User: How can an antibody grip a face of β-strands where charged glutamates lie among greasy side chains? The target is the Ig-fold domain of an exo-beta-D-glucosaminidase domain-containing protein from Bacteroidales.

Target sequence: MPKAEVEFEYSISNDSEGAEFEVIVHNPTDKIAFFMEFILSDKVSGEPVLPVFWNDNYISLLPGETRILKGTAKDNRAEQMEILMQGYNLDN

Starting antibody Fv: VH: EVQLQESGPSLVKPSQTLSLTCSVTGDSSTKDFYSWIRKFPGNKLEYMGYITYNGIQEYHPSLKSRISITRDTSKNQHYLQLSSVTTEDTATYYCANFAMTYWGEGTLVTVSA VL: DIVLTQSPATLSVTPGDSVSLSCRASQSVIGLLHWYQQKSHESPRLLIKYESERISGIPSRFSGSGSGTDFTLSINSVETEDFGMYFCQQLYMFPFTFGGGTKLEIK

Folding the sequences together gives this model.
């Protein structure tokens, strides 16, 4: 399976009710990027933050395609969170 | 809180290379794409291309043979080079962040003999 | 390339009027459409991201809506500070093209 170097950026914001986050992901390559999973992770422990809801996940991107994903979590400690990406044929 | 500032010559002769610098201050950890956009006389905007923090570039197909976008992460700067310019490259050049929420002030580059 | 067609090219209004600016895409951009304002001698300012999400600090009189390929920027009760150019941009497929703009001017 050819490897794709996909790029993403994210933002996380919070209030007393929880955290909200969005990911913009873009495939600049000439290859399809398959089955990308985005994971909200605790920076310190390295463990997934739960409970979490994503409006979409496990997406694939055509060459040149951009997608946005959004999610929420009950944990509102945005400064301690990061978003990680993994996928079937990623080179990153 | 992020600030971007373009710098470089305001006048370039035809056939020369246009070279601009975008300096970024106050950057947050979520903003590593840096784009170059230009506005022609007559209010037409063109997205020229971008570079990521990993050094991956994409260029508008019409510019691909003449454009180079590079970066120096230690200086928090990125650079635009556009070779073999003509008077049709006269425009205001902007740099912008990934989210398109911050734009530089823009710099007018005139291509004239 | 995805072509964005903005209409009208010029819109002359009196402060207090409510207006709608149109942006039509040559194919679906799945809501990945931004709206910008550019006043004279200023850089573009992002007003609305992703079709309808107003940027923090943008007055609530600005709103965005759309479906498929047809997008609208609405300004409820135009203020004198709102006159200038408005551009749409799609971020779905590279190159990330802009519309030709709508000039909002005082009548």
């Amino acid at each position: 399976m050819p490897k794709a170097e996909v790029e993403f950026e994210y933002s996380i914001s919070n209030d007393s009710e929880g955290a909200e986050f969005e990911v913009i992901v873009h495939n600049p390559t000439d290859k399809i990027a398959f089955f990308m999973e985005f994971i909200l992770s605790d920076k310190v422990s390295g463990e997934p933050v739960l409970p979490v809801f994503w409006n979409d996940n496990y997406i694939s991107l055509l060459p040149g395609e951009t997608r946005i994903l959004k999610g929420t979590a009950k944990d509102n400690r945005a400064e301690q969170m990061e978003i990680l990406m993994q996928g079937y044929n990623l080179d990153n | 809180e992020v600030q971007l500032q373009e710098s470089g010559p305001s006048l370039v002769k035809p056939s020369q290379t246009l070279s601009l610098t975008c300096s970024v201050t106050g950057d947050s950890s979520t903003k590593d794409f840096y784009s170059w956009i230009r506005k022609f006389p007559g209010n037409k905007l063109e997205y020229m291309g971008y570079i990521t923090y990993n050094g991956i570039q994409e260029y508008h197909p019409s510019l691909k043979s003449r454009i180079s976008i590079t970066r120096d992460t230690s200086k928090n700067q990125h650079y635009l080079q556009l070779s073999s310019v003509t008077t049709e490259d006269t425009a205001t050049y902007y740099c912008a962040n990934f989210a398109m929420t911050y734009w530089g002030e823009g710099t007018l580059v005139t291509v004239s003999a | 390339d995805i072509v964005l067609t903005q209409s009208p090219a010029t819109l002359s209004v009196t402060p207090g009027d409510s207006v709608s600016l149109s942006c039509r895409a040559s194919q679906s951009v799945i809501g990945l459409l931004h709206w910008y304002q550019q006043k004279s001698h200023e850089s573009p300012r992002l007003l609305i991201k992703y079709e309808s999400e107003r940027i923090s600090g943008i007055p609530s009189r600005f709103s965005g809506s759309g479906s498929g390929t047809d997008f609208t920027l609405s300004i409820n009760s135009v203020e004198t500070e709102d006159f200038g150019m408005y551009f749409c941009q799609q971020l779905y497929m590279f190159p990330f093209t802009f519309g030709g703009g709508t000039k909002l001017e005082i009548k």

Expert: It has to cover nonpolar patches such as I24 and I68 while accommodating the carboxylates of E7, E9 and E22, which are costly to bury without partners. Target residues have no prefix, while H: and L: mark the antibody's heavy and light chains, each numbered sequentially. All structures and outcomes here are model predictions, untested by experiment.

User: What does H:Y50→H + H:F98→N do?

Expert: The predicted effect is strongly negative. In the starting design, H:Y50 hydrogen-bonds to H26, and H:F98, in CDR-H3, rests against E9 and I24. The smaller, polar replacements probably cover this area poorly, but the variant has no reliable placement, so its contacts are unknown.

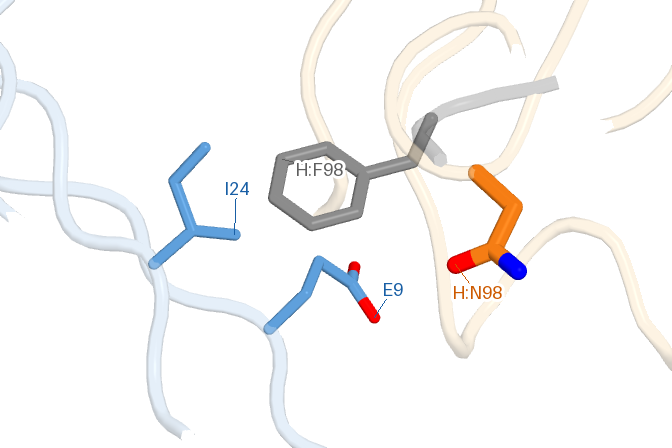
H:F98→N overlaid on the earlier pose near E9 and I24, with the old side chain gray, the new one orange and target residues blue. Only one of the repeated predictions is pictured each time, with dashes for its possible hydrogen bonds; the discussion ignores those that don't recur across predictions.

User: And H:T52→N + L:L32→Y?

Expert: This pair is predicted to be harmless, though no real gain. H:N52 adds a hydrogen bond to E7. L:Y32 keeps the leucine's contacts with T66 and I68, adds R67 and bonds to the I68 backbone, while L:Y50 loses I24. The extra bonds bring no clear advantage, and the starting design stays.

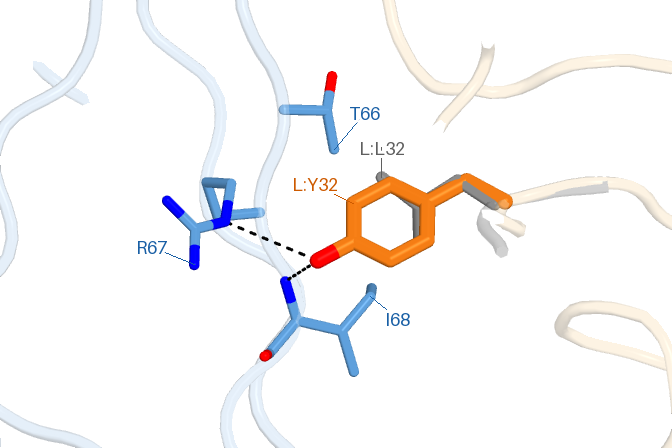
L:L32→Y beside T66, R67 and I68.

User: What about H:S29→P + L:Y92→L?

Expert: It is predicted to be very harmful, with no dependable pose. H:S29 has no steady contact, whereas L:Y92 in CDR-L3 hydrogen-bonds to E65 and, through its backbone, to T66. Leucine lacks the hydroxyl, and proline may distort CDR-H1, so either could be responsible.

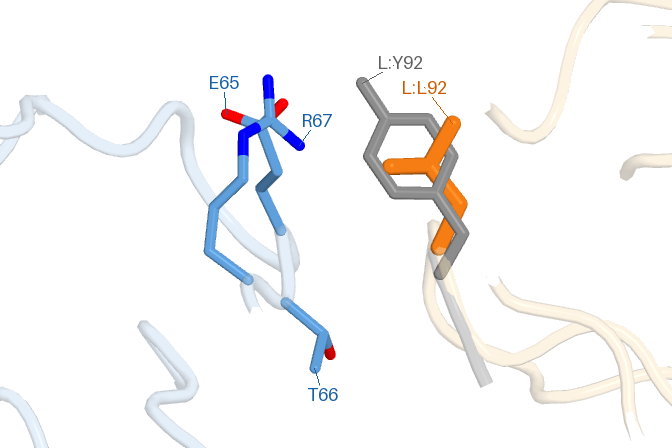
L:Y92→L with E65, T66 and R67.

User: How does H:I56→T + L:K49→G fare?

Expert: The predicted effect is sharply negative, and the binding mode becomes uncertain. H:I56 lies against E5, and the framework residue L:K49 forms a salt bridge with E22. Glycine cannot offset that acid's charge, which is a plausible cause.

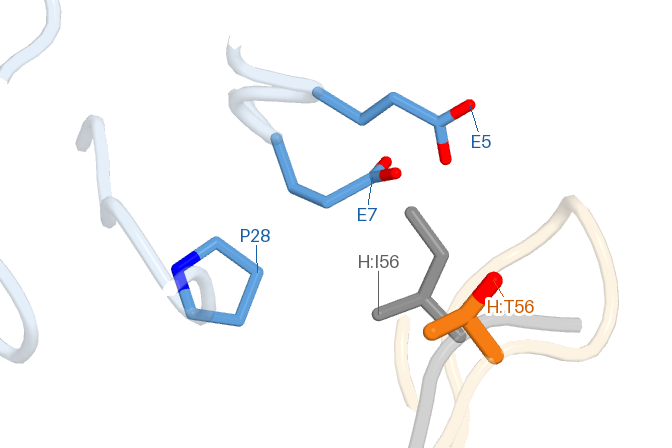
H:I56→T overlaid on the earlier pose near E5, E7 and P28.

User: Suppose the step is H:F98→N + L:F96→Y?

Expert: That is predicted to be severely harmful, with no trustworthy placement. L:F96, which touches H26, gains only a hydroxyl, while H:F98 again loses the ring covering I24. Suspicion falls on the recurring mutation, though it is never tried alone.

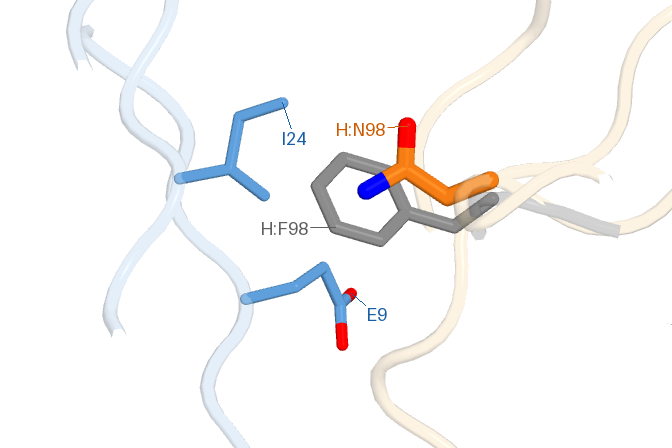
H:F98→N overlaid on the earlier pose beside E9 and I24.

User: What happens with H:F33→Y + L:E53→D?

Expert: The predicted effect is heavily negative, leaving the pose unresolved. H:F33 sits against E7 and E9, where a hydroxyl may be awkward to fit. L:E53 in CDR-L2 lies near the like-charged E22 but pairs with K70, a salt bridge the shorter aspartate might miss.

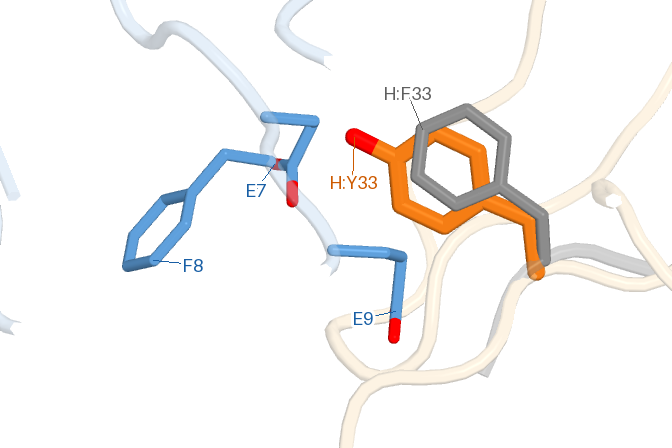
H:F33→Y overlaid on the earlier pose near E7, F8 and E9.

User: And H:T52→H + H:E58→K?

Expert: These CDR-H2 mutations are predicted to be plainly harmful. H:T52 touches E7, while H:E58 hydrogen-bonds to H26 and meets P28. Lysine cannot accept a hydrogen bond and histidine adds bulk, but without a credible pose these explanations remain guesses.

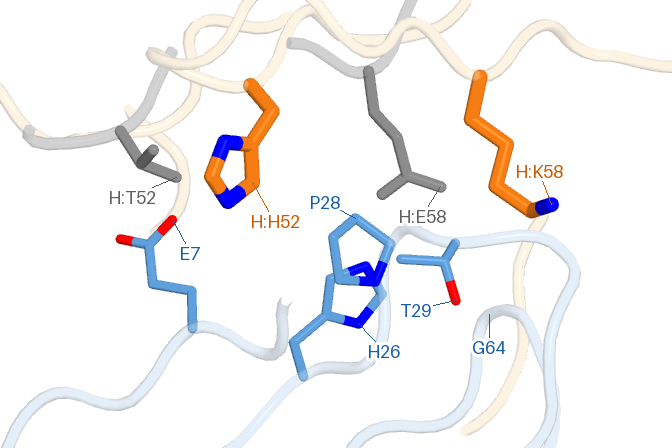
H:E58→K + H:T52→H with E7, H26 and P28.

User: What comes of H:F98→V + L:E53→R?

Expert: A strongly negative effect is predicted, with no settled placement. Valine is nonpolar but may be too short to span E9 and I24. Arginine could complement E22, yet it would face the positive K70 in place of the salt bridge.

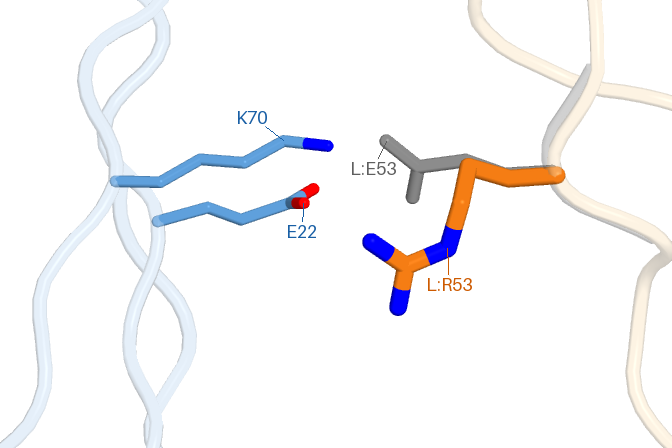
L:E53→R overlaid on the earlier pose with E22 and K70.

User: How about H:Y50→F + L:Y50→E?

Expert: The pair is predicted to be very harmful, and its contacts cannot be assigned. H:F50 lacks the hydroxyl for bonding to H26. L:Y50 covers E22, I24 and I68, so glutamate there would put a charge beside both an acid and a greasy patch, probably a poor match.

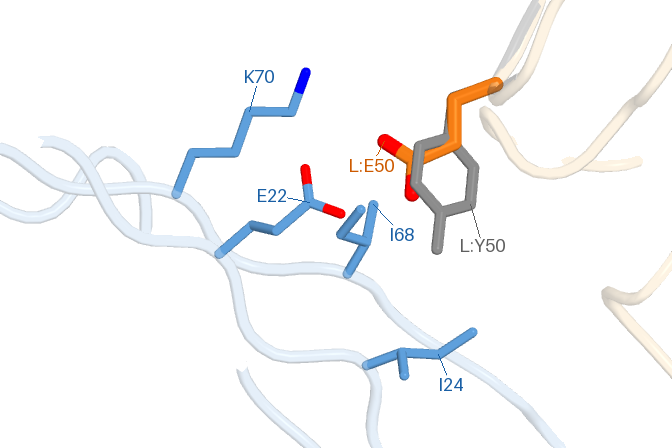
L:Y50→E overlaid on the earlier pose near E22, I24, I68 and K70.

User: What does H:I56→F + L:M93→T change?

Expert: The predicted effect is about neutral. Position H:56 shifts from E5 to P28, and L:T93 only grazes G64, where methionine covers G64 and E65. Elsewhere, H:A99 gains a backbone bond to E9 while L:F94 loses one to G64. These trades seem to cancel, and the starting design remains the best design so far.

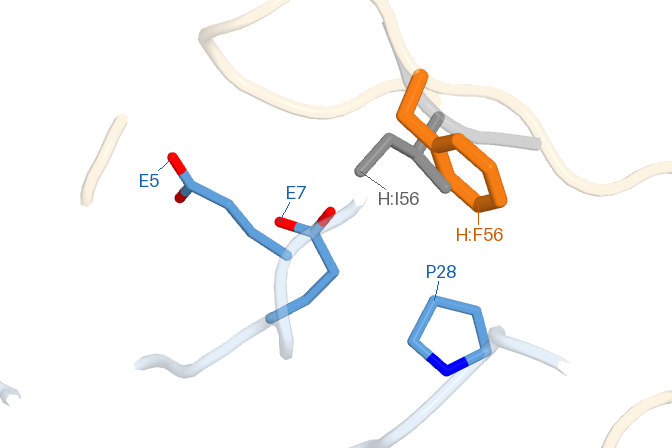
H:I56→F near E5, E7 and P28.

User: And L:L32→F + L:M93→E?

Expert: This step is predicted to be severely harmful, with no convincing pose. L:L32 in CDR-L1 contacts T66 and I68, and the earlier tyrosine variant suggests a ring can fit there. The likelier problem is placing a glutamate at L:93 beside E65.

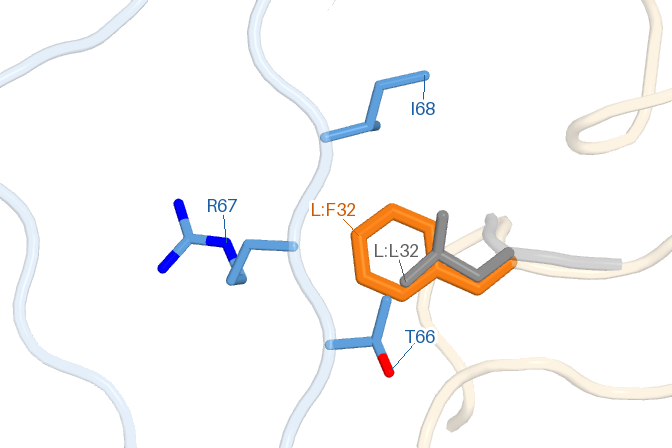
L:L32→F overlaid on the earlier pose with T66, R67 and I68.

User: What about H:D32→S + L:F96→S?

Expert: The predicted effect is clearly positive, making this the best design so far. H:D32 in CDR-H1 sits close to the like-charged E9, whereas neutral serine just brushes it. L:S96 gives up the H26 contact, L:Y50 loses I24 and L:L32 gains R67. Relief of repulsion is a plausible reason, though the two mutations are not separated.

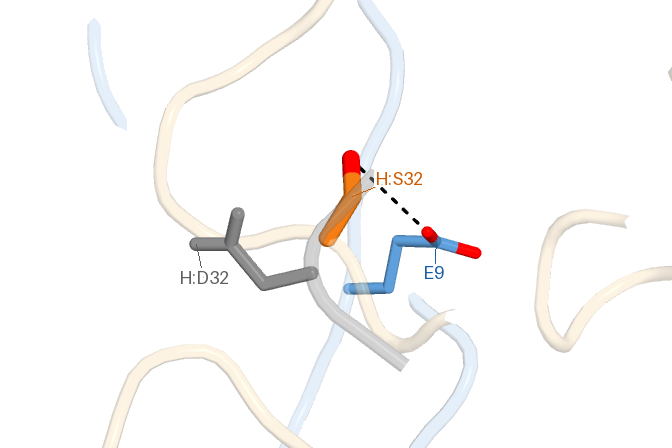
H:D32→S beside E9.

User: From there, what does H:F33→Y + H:E58→Y do?

Expert: It is predicted to be plainly harmful. H:F33 now meets E7 and F8 and makes a backbone bond to E9. Tyrosine hydrogen-bonds to E7 but loses the other two. H:Y58 keeps P28 but drops the bond to H26, so the losses apparently outweigh the gain.

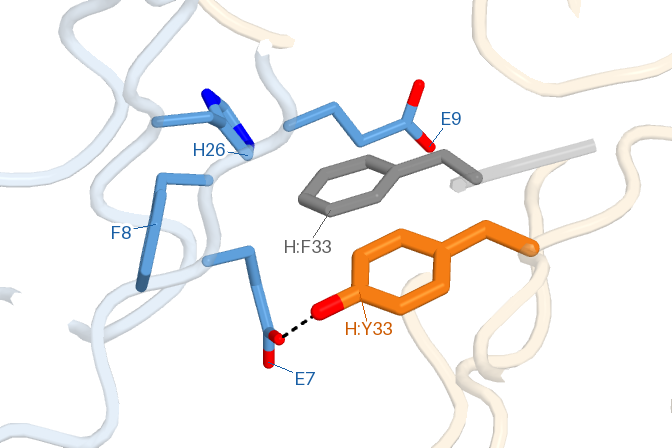
H:F33→Y with E7, F8, E9 and H26.

User: And H:F98→Q + L:E53→R?

Expert: The predicted effect is strongly negative, with the placement again unclear. H:F98 now covers I24 and H26, which polar glutamine probably suits less well. Arginine also removes the salt bridge to K70, so the blame cannot be divided.

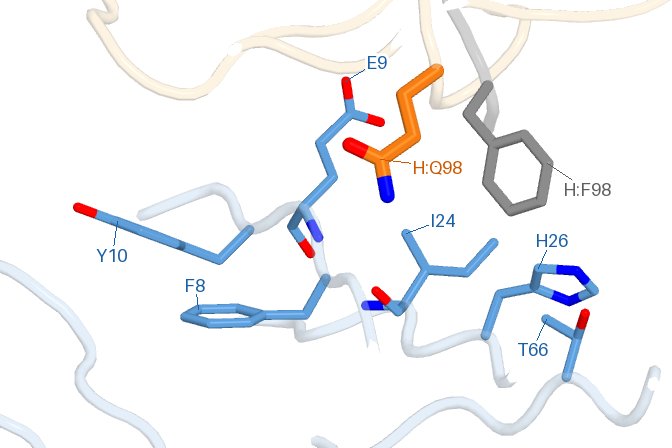
H:F98→Q overlaid on the earlier pose near E9, I24 and H26.

User: How does H:F33→I + H:I56→V turn out?

Expert: It is predicted to be clearly helpful and becomes the best design so far. H:I33 retains the contacts with E7, F8 and E9, and H:V56 keeps the one isoleucine now makes with E7. H:N97 and the H:A99 backbone gain hydrogen bonds to E9, and L:F94 reaches H26, although H:Y50 loses its bond there. Smaller side chains may let CDR-H3 settle around E9.

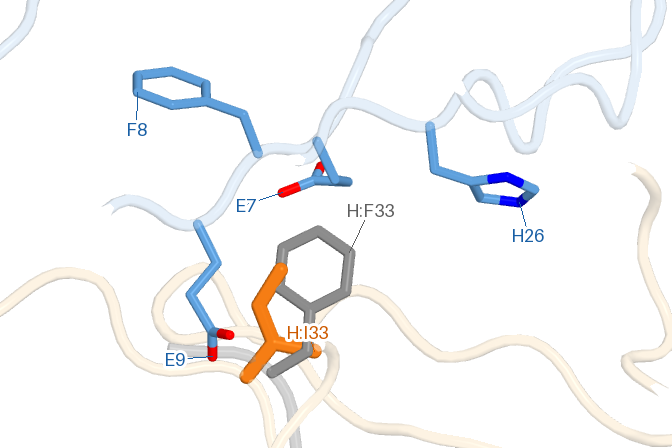
H:F33→I with E7, F8, E9 and H26.

User: What about H:T52→I + L:I30→L?

Expert: A plainly negative effect is predicted. H:I52 still touches E7, and L:L30 adds a faint contact with E65 to the existing one with R67. However, H:I33 loses F8, H:V56 loses E7 and H:N97 loses its bond to E9. A larger side chain with no polar group may be unwelcome beside E7.

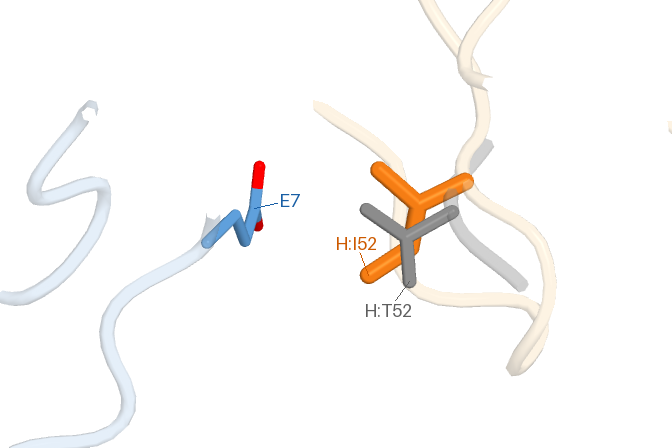
H:T52→I beside E7.

User: And H:S32→L + L:I30→L?

Expert: This combination is predicted to be clearly helpful, and it takes over as the best design so far. Leucine rests against E9, which serine only skims. CDR-H1 also gains hydrogen bonds from the H:S28 backbone to K43 and from H:S29 to the I12 backbone. L:L30 again only brushes E65 and R67, so H:L32 seems the likelier contributor, perhaps by seating the loop.

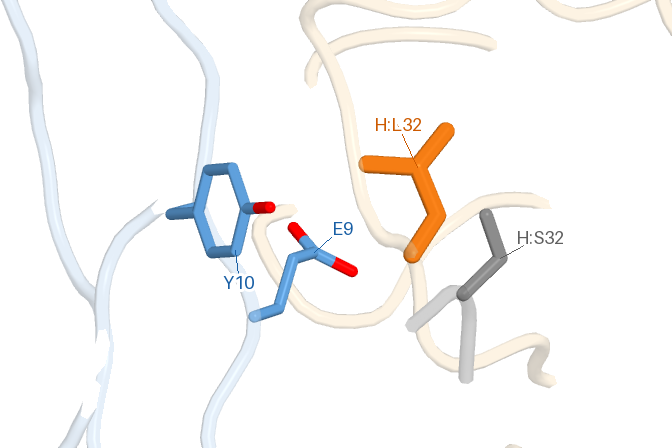
H:S32→L with E9 and Y10.

User: What does H:L32→A + H:A99→M do?

Expert: The predicted effect is strongly negative. H:A32 scarcely reaches E9, and the loop's bonds to K43 and I12 disappear. H:M99 spreads over E9, Y10, E22 and I24, and L:Y50 gains a bond to E22, but alanine's backbone bond to E9 is lost. The wider contact seems a poor exchange for those anchors.

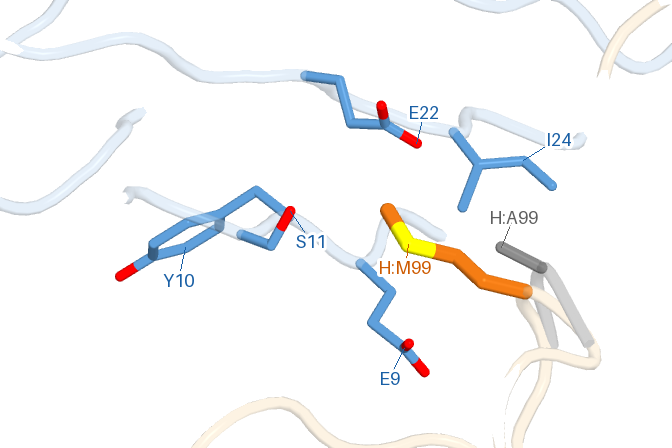
H:A99→M among E9, Y10, S11, E22 and I24.

User: Which design is best overall, and what does this target want?

Expert: The best carries H:D32→L + H:F33→I + H:I56→V + L:I30→L + L:F96→S. It is predicted to be far better than the start, with a confidently modelled interface.

Final sequence: VH: EVQLQESGPSLVKPSQTLSLTCSVTGDSSTKLIYSWIRKFPGNKLEYMGYITYNGVQEYHPSLKSRISITRDTSKNQHYLQLSSVTTEDTATYYCANFAMTYWGEGTLVTVSA VL: DIVLTQSPATLSVTPGDSVSLSCRASQSVLGLLHWYQQKSHESPRLLIKYESERISGIPSRFSGSGSGTDFTLSINSVETEDFGMYFCQQLYMFPSTFGGGTKLEIK

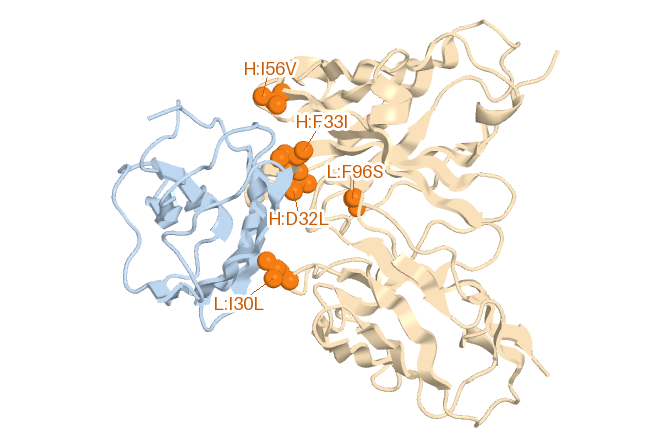
The whole final complex, with the target pale blue, the binder pale orange and side chains that differ from the start as orange spheres.

The predictions favor a heavy chain that follows the target from E7 to I12, with backbone hydrogen bonds from H:S29, H:K31 and H:I33. E9 appears best served by uncharged neighbors: leucine at H:32, isoleucine at H:33, and hydrogen bonds from H:N97 and the backbones of H:F98 and H:A99. Near E7, they favor a small polar residue at H:52 and a compact valine at H:56. H:F98 covers I24 and H26, with H:Y50 and H:E58 also meeting H26.

On the light chain, they favor keeping the L:K49 salt bridge to E22, the L:E53 salt bridge to K70, L:L32 and L:Y50 over I68, and the backbone bonds from L:L91, L:Y92 and L:F94 to T66 and G64.

Because every step pairs two mutations, individual preferences remain inferences. With that caution, the predictions argue against acids at H:32, L:50 or L:93, tyrosine at H:33, removing the ring at H:98, breaking either salt bridge, and adding bulk at the expense of backbone hydrogen bonds.